Scientist: The target is ImmR, an HTH-type transcriptional regulator from Bacilli: MSLGKRLKEARQKAGYTQKEAAEKLNIGNNNLSNYERDYRDPDTDTLLKLSNLYNVSTDYLLGKDEVSKKNETDLLNKTINEAIQELKDEDTLLFMNDGEFDEETARLVKKALKNGIKFIDELKKKE

The starting design is a 76-residue minibinder: SMIERNSQLVIRIYKLTGSLQKKYKAVILLNYIIVFSEKARKTKSRRERRIIRRLVRRIMRRLRRLGRKVEREANQ

Backbone model:
């Protein structure tokens, strides 16, 4: 289910028309309609305002069910790649083997990532 | 200890932010701190140990900066 469909469903469950919701958030009625039709995405600030008005979490709006798992995997992969690049940007000779991690450092980075995934899984169980 | 303090910081970040990206980043940085701190402790060369400890300090600064950013966002 798309973000726009989740926004429309949440609005209807909260008992608002598009006009009422747009007025309470001081946004254009056309903008809310475009969000609900997936024609345009709200920015982060607007998404938060919508979640508060409709009394739902942003996780619900973003589809934390089956679609959320795909999005979580994409975000994890993006975050892993950024963290690897940030580590490569550190000025330390232990990394330098023609711009690639040496064998020992690569092994430690892989270990840290595996441990991080386990830690995330443990935190999810406690939620 | 250093590991305990940074673990508590990661738990606080995890609770304060709704951003999965920031949650993932905090956890990854913590585990970099853990594995590279262990490498530094096992390394016999003073020069190599100093280099590894400098890396760990830079990673800790990144984690603290992320924590401050998350706290500012939670207070808005």
């Amino acid at each position: 289910m798309s973000l726009g469909k989740r926004l429309k469903e949440a609005r209807q469950k909260a008992g608002y028309t598009q006009k009422e919701a747009a007025e309470k958030l001081n946004i254009g009625n056309n903008n809310l309609s475009n969000y609900e039709r997936d024609y345009r995405d709200p920015d982060t600030d607007t998404l938060l305002k919508l979640s508060n008005l409709y009394n739902v979490s942003t996780d619900y709006l973003l589809g934390k069910d089956e679609v959320s798992k795909k999005n979580e995997t994409d975000l994890l992969n993006k975050t892993i790649n950024e963290a690897i690049q940030e580590l490569k940007d550190e000025d330390t000779l232990l990394f330098m083997n023609d711009g690639e991690f040496d064998e020992e450092t690569a092994r430690l980075v892989k270990k840290a990532l595996k441990n991080g995934i386990k830690f995330i899984d443990e935190l999810k169980k406690k939620e | 200890s250093m590991i305990e303090r940074n673990s508590q910081l990661v738990i606080r970040i995890y609770k304060l932010t709704g951003s999965l990206q920031k949650k993932y980043k905090a956890v990854i940085l913590l585990n970099y701190i853990i594995v590279f701190s262990e490498k530094a402790r096992k390394t016999k060369s003073r020069r190599e140990r100093r280099i590894i400890r400098r890396l760990v300090r830079r990673i800790m600064r990144r984690l603290r900066r992320l924590g401050r950013k998350v706290e500012r966002e939670a207070n808005q």

How does it sit?

Colleague: The structures and binding outcomes here are all computed predictions, not measurements. The binder's second helix lays Tyr24, Val27, Ile28, Tyr32, Val35 and Phe36 along a largely hydrophobic surface of target helices. Its first helix reaches target Leu123 and Glu127, while arginines on its third pair with target Glu86 and Glu90.

Scientist: Would one anticipate a drop in predicted binding from swapping the binder's valine 27 to leucine and isoleucine 28 to leucine?

Colleague: Yes, far weaker binding is predicted. Val27 lies against target Gly116, Phe119 and Ile120, and Ile28 against target Thr79, Ile80 and Leu113. The mutant has no reliable pose despite staying hydrophobic, suggesting that shape matters.

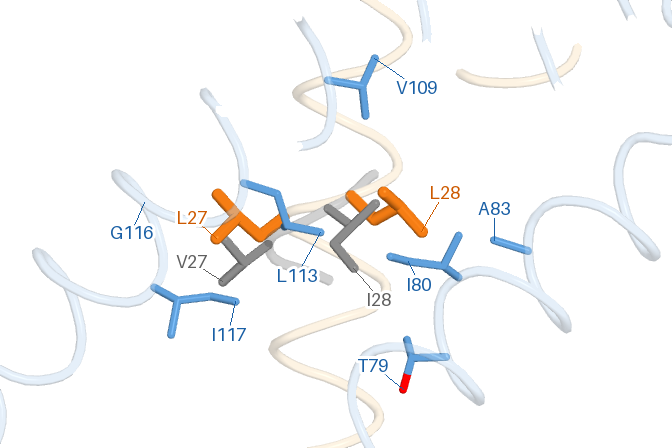
Valine 27 and isoleucine 28 to leucine near target Ile80, Leu113 and Gly116, with old side chains gray, new ones orange and target residues blue. The close-ups each come from a single predicted structure, whose polar contacts are dashed; the description keeps to bonds found in a majority of the models.

Scientist: Is phenylalanine 36 to valine, with arginine 54 to lysine, an upgrade?

Colleague: No, it's a large predicted downgrade, with no dependable placement. Binder Arg54 has no lasting contact, so the likelier cause is losing the ring that reaches target Leu87, Thr105 and Leu108.

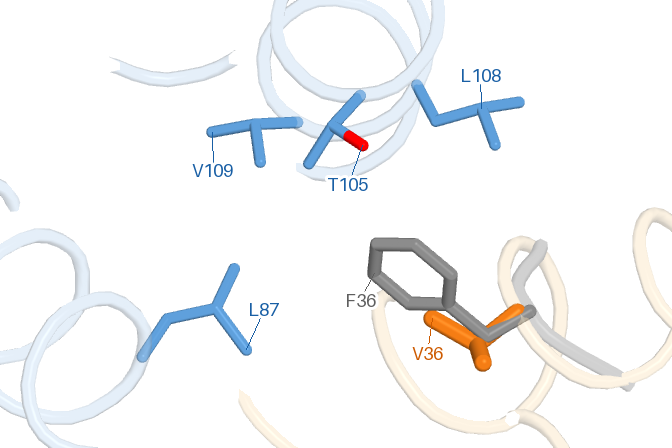
Phenylalanine 36 to valine, overlaid on the earlier pose, near target Leu87, Thr105 and Leu108.

Scientist: Hypothetically, would valine 35 to aspartate and arginine 58 to histidine make predicted binding worse or better?

Colleague: Far worse, as modelled, and the pose is uncertain. Aspartate puts charge where valine meets target Leu108, Lys111 and Ala112, and histidine replaces a salt bridge partner of target Glu90. Either could hurt.

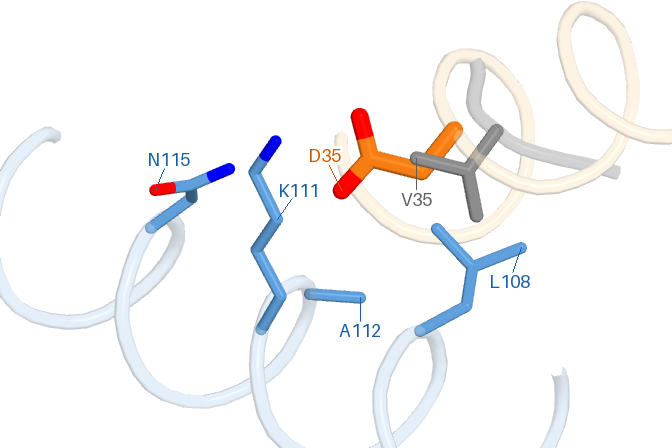
Valine 35 to aspartate near target Leu108, Lys111 and Ala112.

Scientist: Identify the impact of serine 7 to arginine and tyrosine 32 to leucine.

Colleague: Predicted binding strength increases, making this the current lead. Arg7, on the first helix, grazes target Phe119. Leu32 keeps target Ala112 but gives up tyrosine's packing against Ala83, Leu87 and Val109 there, while binder Arg54 gains a salt bridge to target Asp91. The smaller side chain may let the helices resettle, though neither swap is isolated.

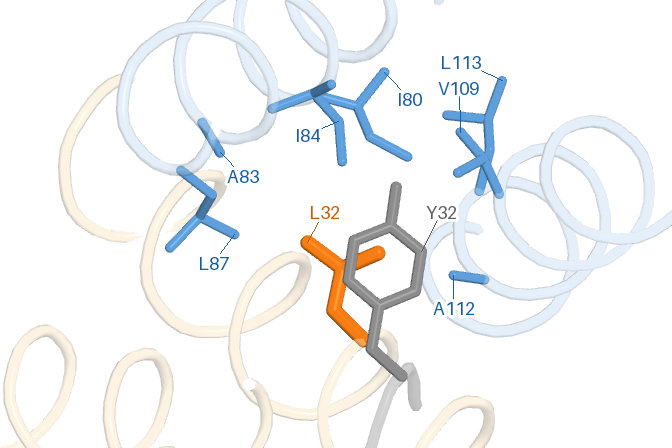
Tyrosine 32 to leucine near target Ala83, Leu87, Val109 and Ala112.

Scientist: I'm thinking about leucine 32 to arginine with leucine 55 to isoleucine. Worth it?

Colleague: Probably not; binding is predicted to fall sharply, without a settled pose. Arginine plausibly fits badly in the nonpolar patch around target Ala112, and isoleucine may disturb the third helix's fit against target Leu87 and Thr92.

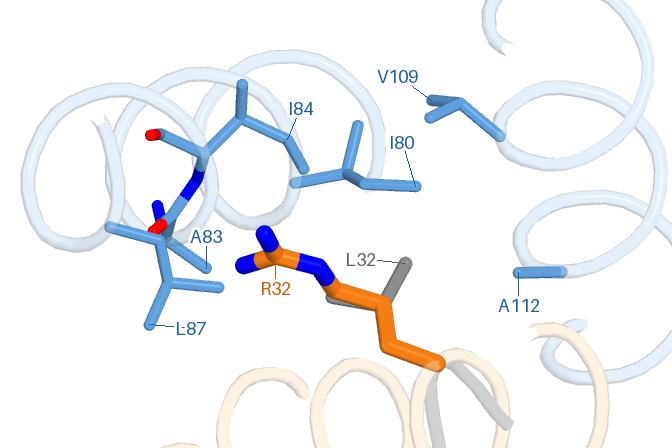
Leucine 32 to arginine, overlaid on the earlier pose, near target Leu87 and Ala112.

Scientist: Would the mutant with lysine 22 to glutamine and valine 27 to asparagine be expected to bind less well than the current lead?

Colleague: Yes, it is predicted to bind much less well, with no trustworthy pose. Binder Lys22 has no regular partner, so suspicion falls on placing a polar amide against target Phe119 and Ile120.

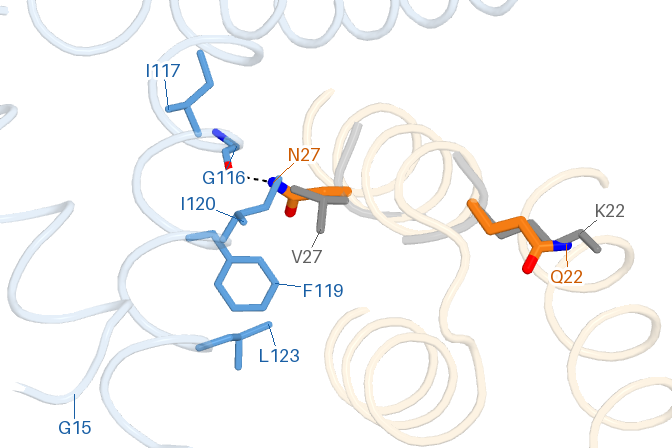
Valine 27 to asparagine and lysine 22 to glutamine, with target Gly116, Phe119 and Ile120.

Scientist: Is leucine 29 to isoleucine, plus leucine 55 to glycine, an upgrade?

Colleague: No, it's a predicted downgrade. Position 29 loses only a faint touch on target Ala83. Glycine abandons target Leu87, scarcely reaches Thr92 and may loosen its own helix, making it the likelier cause.

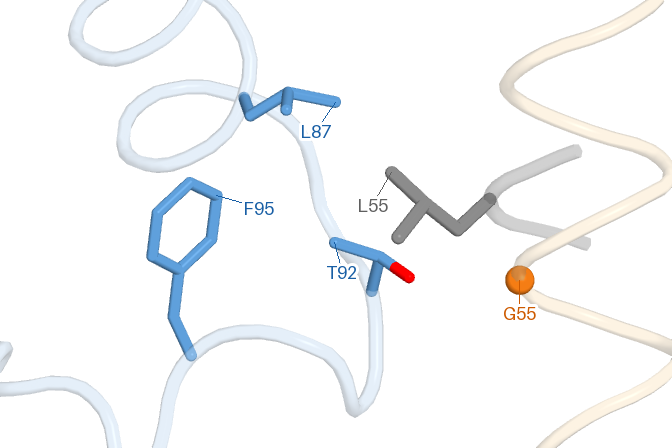
Leucine 55 to glycine near target Leu87, Thr92 and Phe95.

Scientist: Would leucine 32 to serine and arginine 54 to methionine be worse or better?

Colleague: Far worse in the prediction, which cannot place the binder reliably. Serine offers little hydrophobic surface to target Ala112, and methionine cannot keep the salt bridge to target Asp91.

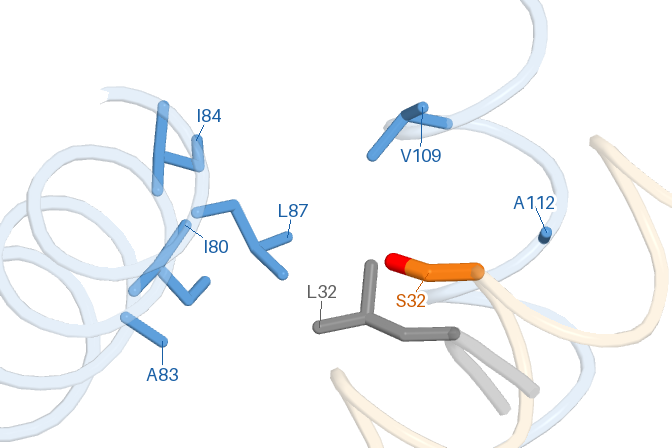
Leucine 32 to serine near target Leu87, Val109 and Ala112.

Scientist: What is the impact of glycine 18 to aspartate and leucine 20 to glutamate?

Colleague: Computed binding is about unchanged, so the current lead stays. Gly18, in a binder loop, only brushes the target, while Leu20 rests on target Lys13 and Leu75. Neither replacement holds a contact, suggesting these are dispensable.

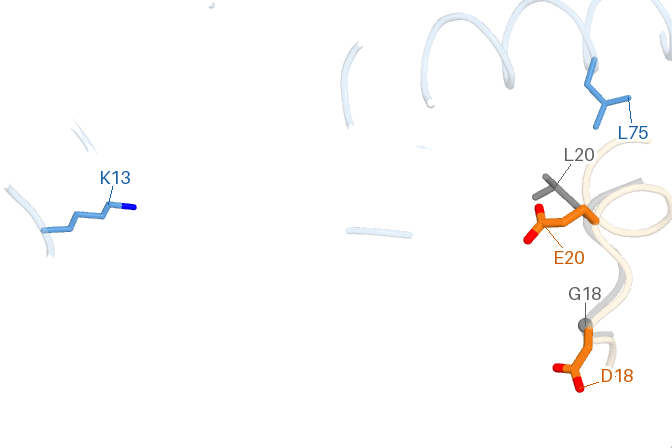
Leucine 20 to glutamate and glycine 18 to aspartate, with target Lys13 and Leu75.

Scientist: Is isoleucine 11 to methionine, with serine 19 to tryptophan, worth it?

Colleague: Probably not; binding is predicted to fall. Position 11 shifts from target Phe119 to Leu123, the loop tryptophan finds no stable partner, and binder Lys39 leaves target Phe95. Which matters most is unclear.

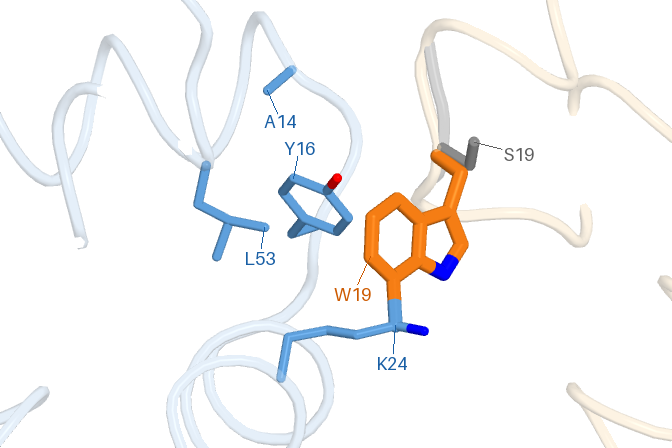
Serine 19 to tryptophan, with the old binder overlaid on the new pose, near target Ala14, Tyr16 and Leu53.

Scientist: Would serine 19 to arginine and valine 27 to leucine be expected to weaken binding?

Colleague: Yes, a steep loss is expected, with no convincing pose. Binder Ser19 only skims target Gln12 and Gly15. Both mutants carrying Leu27 fare badly, hinting at too little room opposite target Gly116.

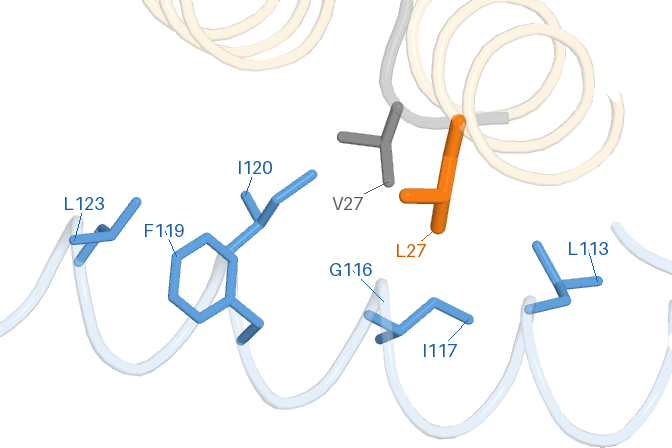
Valine 27 to leucine near target Gly116, Phe119 and Ile120.

Scientist: Is valine 27 to serine, with valine 35 to tryptophan, an upgrade?

Colleague: No, it's a large modelled downgrade, leaving the pose unresolved. Tryptophan may crowd target Leu108, Lys111 and Ala112, while serine brings a hydroxyl to the nonpolar surface by target Ile120.

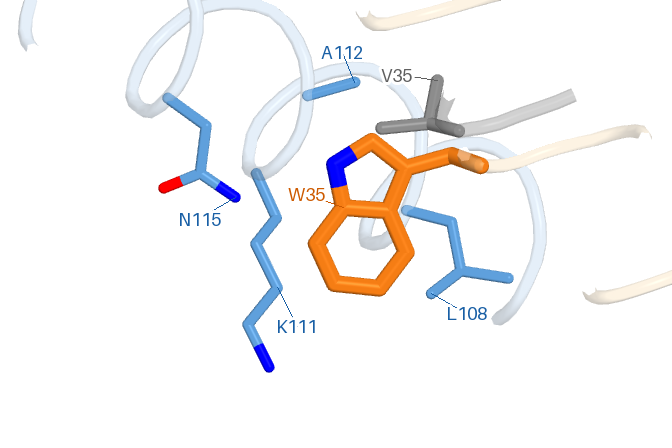
Valine 35 to tryptophan near target Leu108, Lys111 and Ala112.

Scientist: Hypothetically, would glutamine 21 to histidine and valine 27 to glycine be worse or better?

Colleague: Better, by prediction, and this becomes the current lead. Where glutamine hardly meets the target, histidine rests on target Leu75 and Thr79 and hydrogen-bonds to Thr79 and Glu82. Glycine surrenders most of valine's packing but may let the helices approach. Binder Tyr14 also gains hydrogen bonds to target Glu127 and the Lys124 backbone. The credit can't be divided between the swaps.

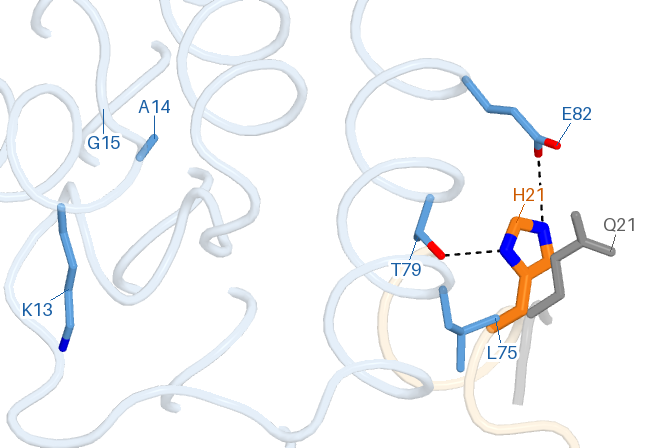
Glutamine 21 to histidine near target Leu75, Thr79 and Glu82.

Scientist: Identify the impact of tyrosine 14 to methionine and tyrosine 24 to glutamate.

Colleague: Predicted binding strength drops greatly, and no clear pose remains. Binder Tyr14 spans target Ile120, Leu123, Lys124 and Glu127. Binder Tyr24 covers target Leu76, Ile117 and Ile120 and hydrogen-bonds to Asp121, which glutamate could repel.

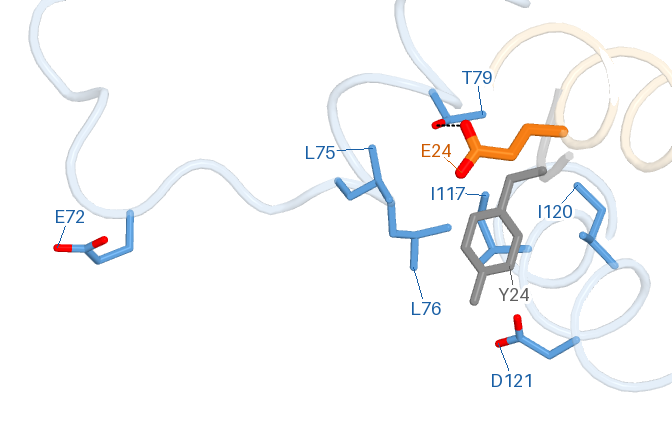
Tyrosine 24 to glutamate near target Leu76, Ile120 and Asp121.

Scientist: I'm considering valine 35 to serine with glutamate 48 to histidine. Worth it?

Colleague: Not for binding; little change is expected, and the current lead stands. Serine keeps light contact with target Leu108 and Ala112, and histidine leans on target Leu94 as glutamate does. A small, uncharged residue seems tolerable at 35.

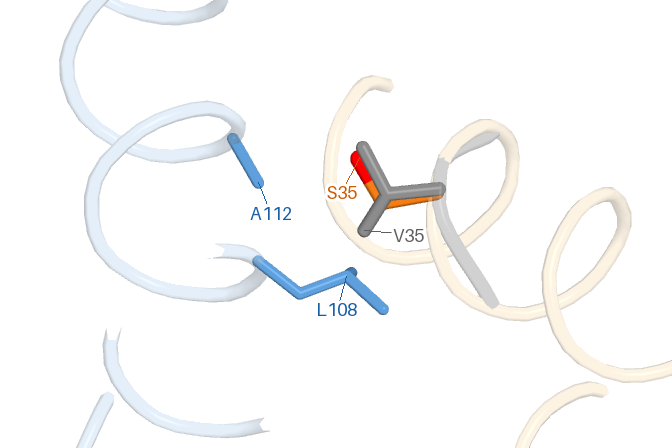
Valine 35 to serine, with the old binder overlaid on the new pose, near target Leu108 and Ala112.

Scientist: Would one anticipate a fall in predicted binding from phenylalanine 36 to leucine and lysine 39 to tyrosine?

Colleague: Yes, a large fall is predicted, with the placement in doubt. Leucine may not fill the ring's space against target Thr105 and Val109, and tyrosine cannot replace lysine's salt bridge to target Glu104.

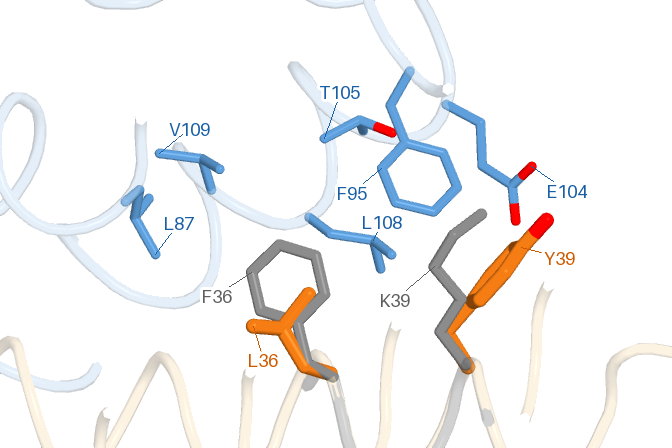
Phenylalanine 36 to leucine and lysine 39 to tyrosine, overlaid on the earlier pose, near target Glu104, Thr105 and Val109.

Scientist: Is histidine 21 to glutamine, with asparagine 31 to serine, an upgrade?

Colleague: No, it's a predicted downgrade. Glutamine keeps target Leu75 and Glu82 but loses Thr79, and the shorter serine loses target Gly116. That fits a useful role for histidine without proving it.

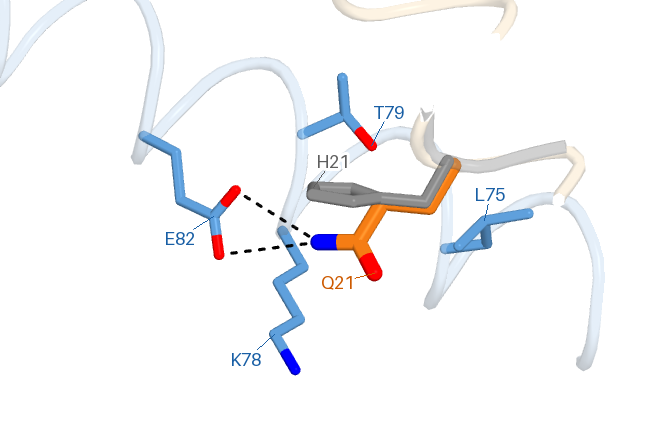
Histidine 21 to glutamine near target Leu75, Thr79 and Glu82.

Scientist: Would tyrosine 14 to isoleucine and arginine 62 to lysine make modelled binding worse or better?

Colleague: Worse, as computed. Isoleucine retains only target Ile120, with no hydroxyl for hydrogen bonding. Lysine still touches target Glu86, but without arginine's salt bridge. Both losses may count.

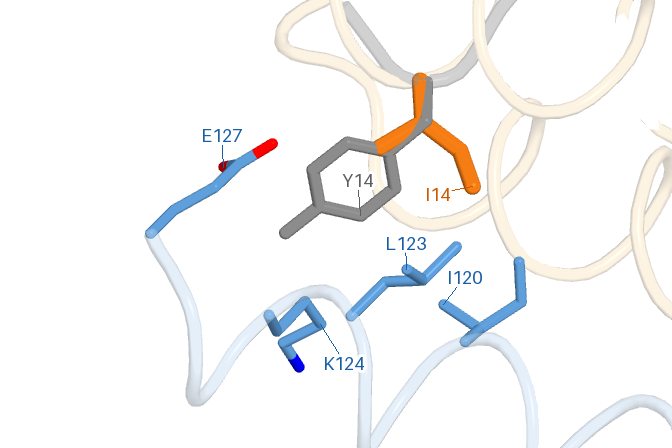
Tyrosine 14 to isoleucine near target Ile120, Leu123, Lys124 and Glu127.

Scientist: What is the impact of tyrosine 14 to aspartate and histidine 21 to threonine?

Colleague: Modelled binding strength decreases sharply. Aspartate touches target Leu123 but sits close to the like-charged Glu127, probably repelling it. Threonine keeps target Leu75 and loses histidine's hydrogen bonds.

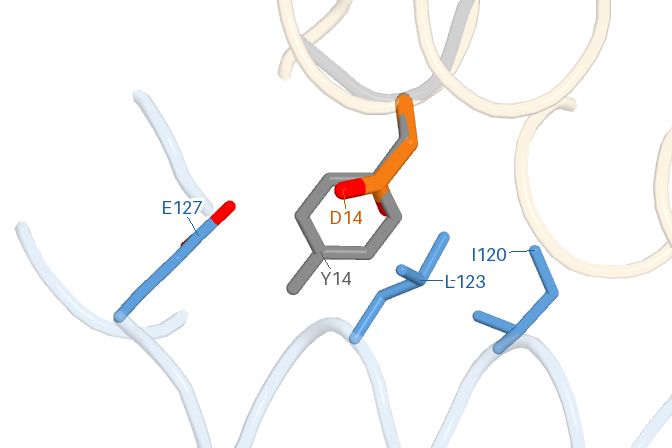
Tyrosine 14 to aspartate, with the old binder overlaid on the new pose, near target Leu123 and Glu127.

Scientist: Which design ranks best overall?

Colleague: The one carrying serine 7 to arginine, glutamine 21 to histidine, valine 27 to glycine and tyrosine 32 to leucine. It is predicted to bind far better than the start, with a confidently modelled interface: SMIERNRQLVIRIYKLTGSLHKKYKAGILLNLIIVFSEKARKTKSRRERRIIRRLVRRIMRRLRRLGRKVEREANQ

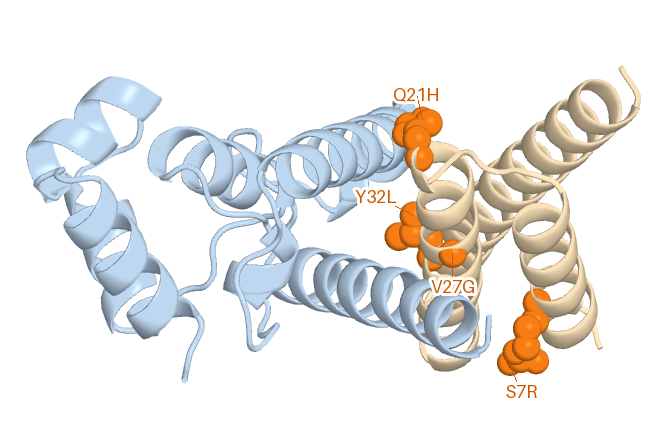
The final complex, with the target pale blue, the binder pale orange and side chains that differ from the start as orange spheres.

Scientist: So what does this target want from a binder?

Colleague: The swaps come in pairs, so single-position preferences are inferences. The predictions favor a hydrophobic face on the binder's second helix, with Ile28, Leu32 and Phe36, and little bulk at 27 and 35, opposite target Gly116 and Ala112. They favor rings that both pack and hydrogen-bond at binder Tyr14, His21 and Tyr24, and Leu55 supporting the third helix. Around these, binder Lys25, Lys39, Arg54, Arg58 and Arg62 meet the target's acidic side chains.

On the binder, the predictions disfavor leucine or polar side chains at 27, arginine or serine at 32, aspartate or tryptophan at 35, smaller replacements at 36, and acids at 14 or 24, which face target Glu127 and Asp121.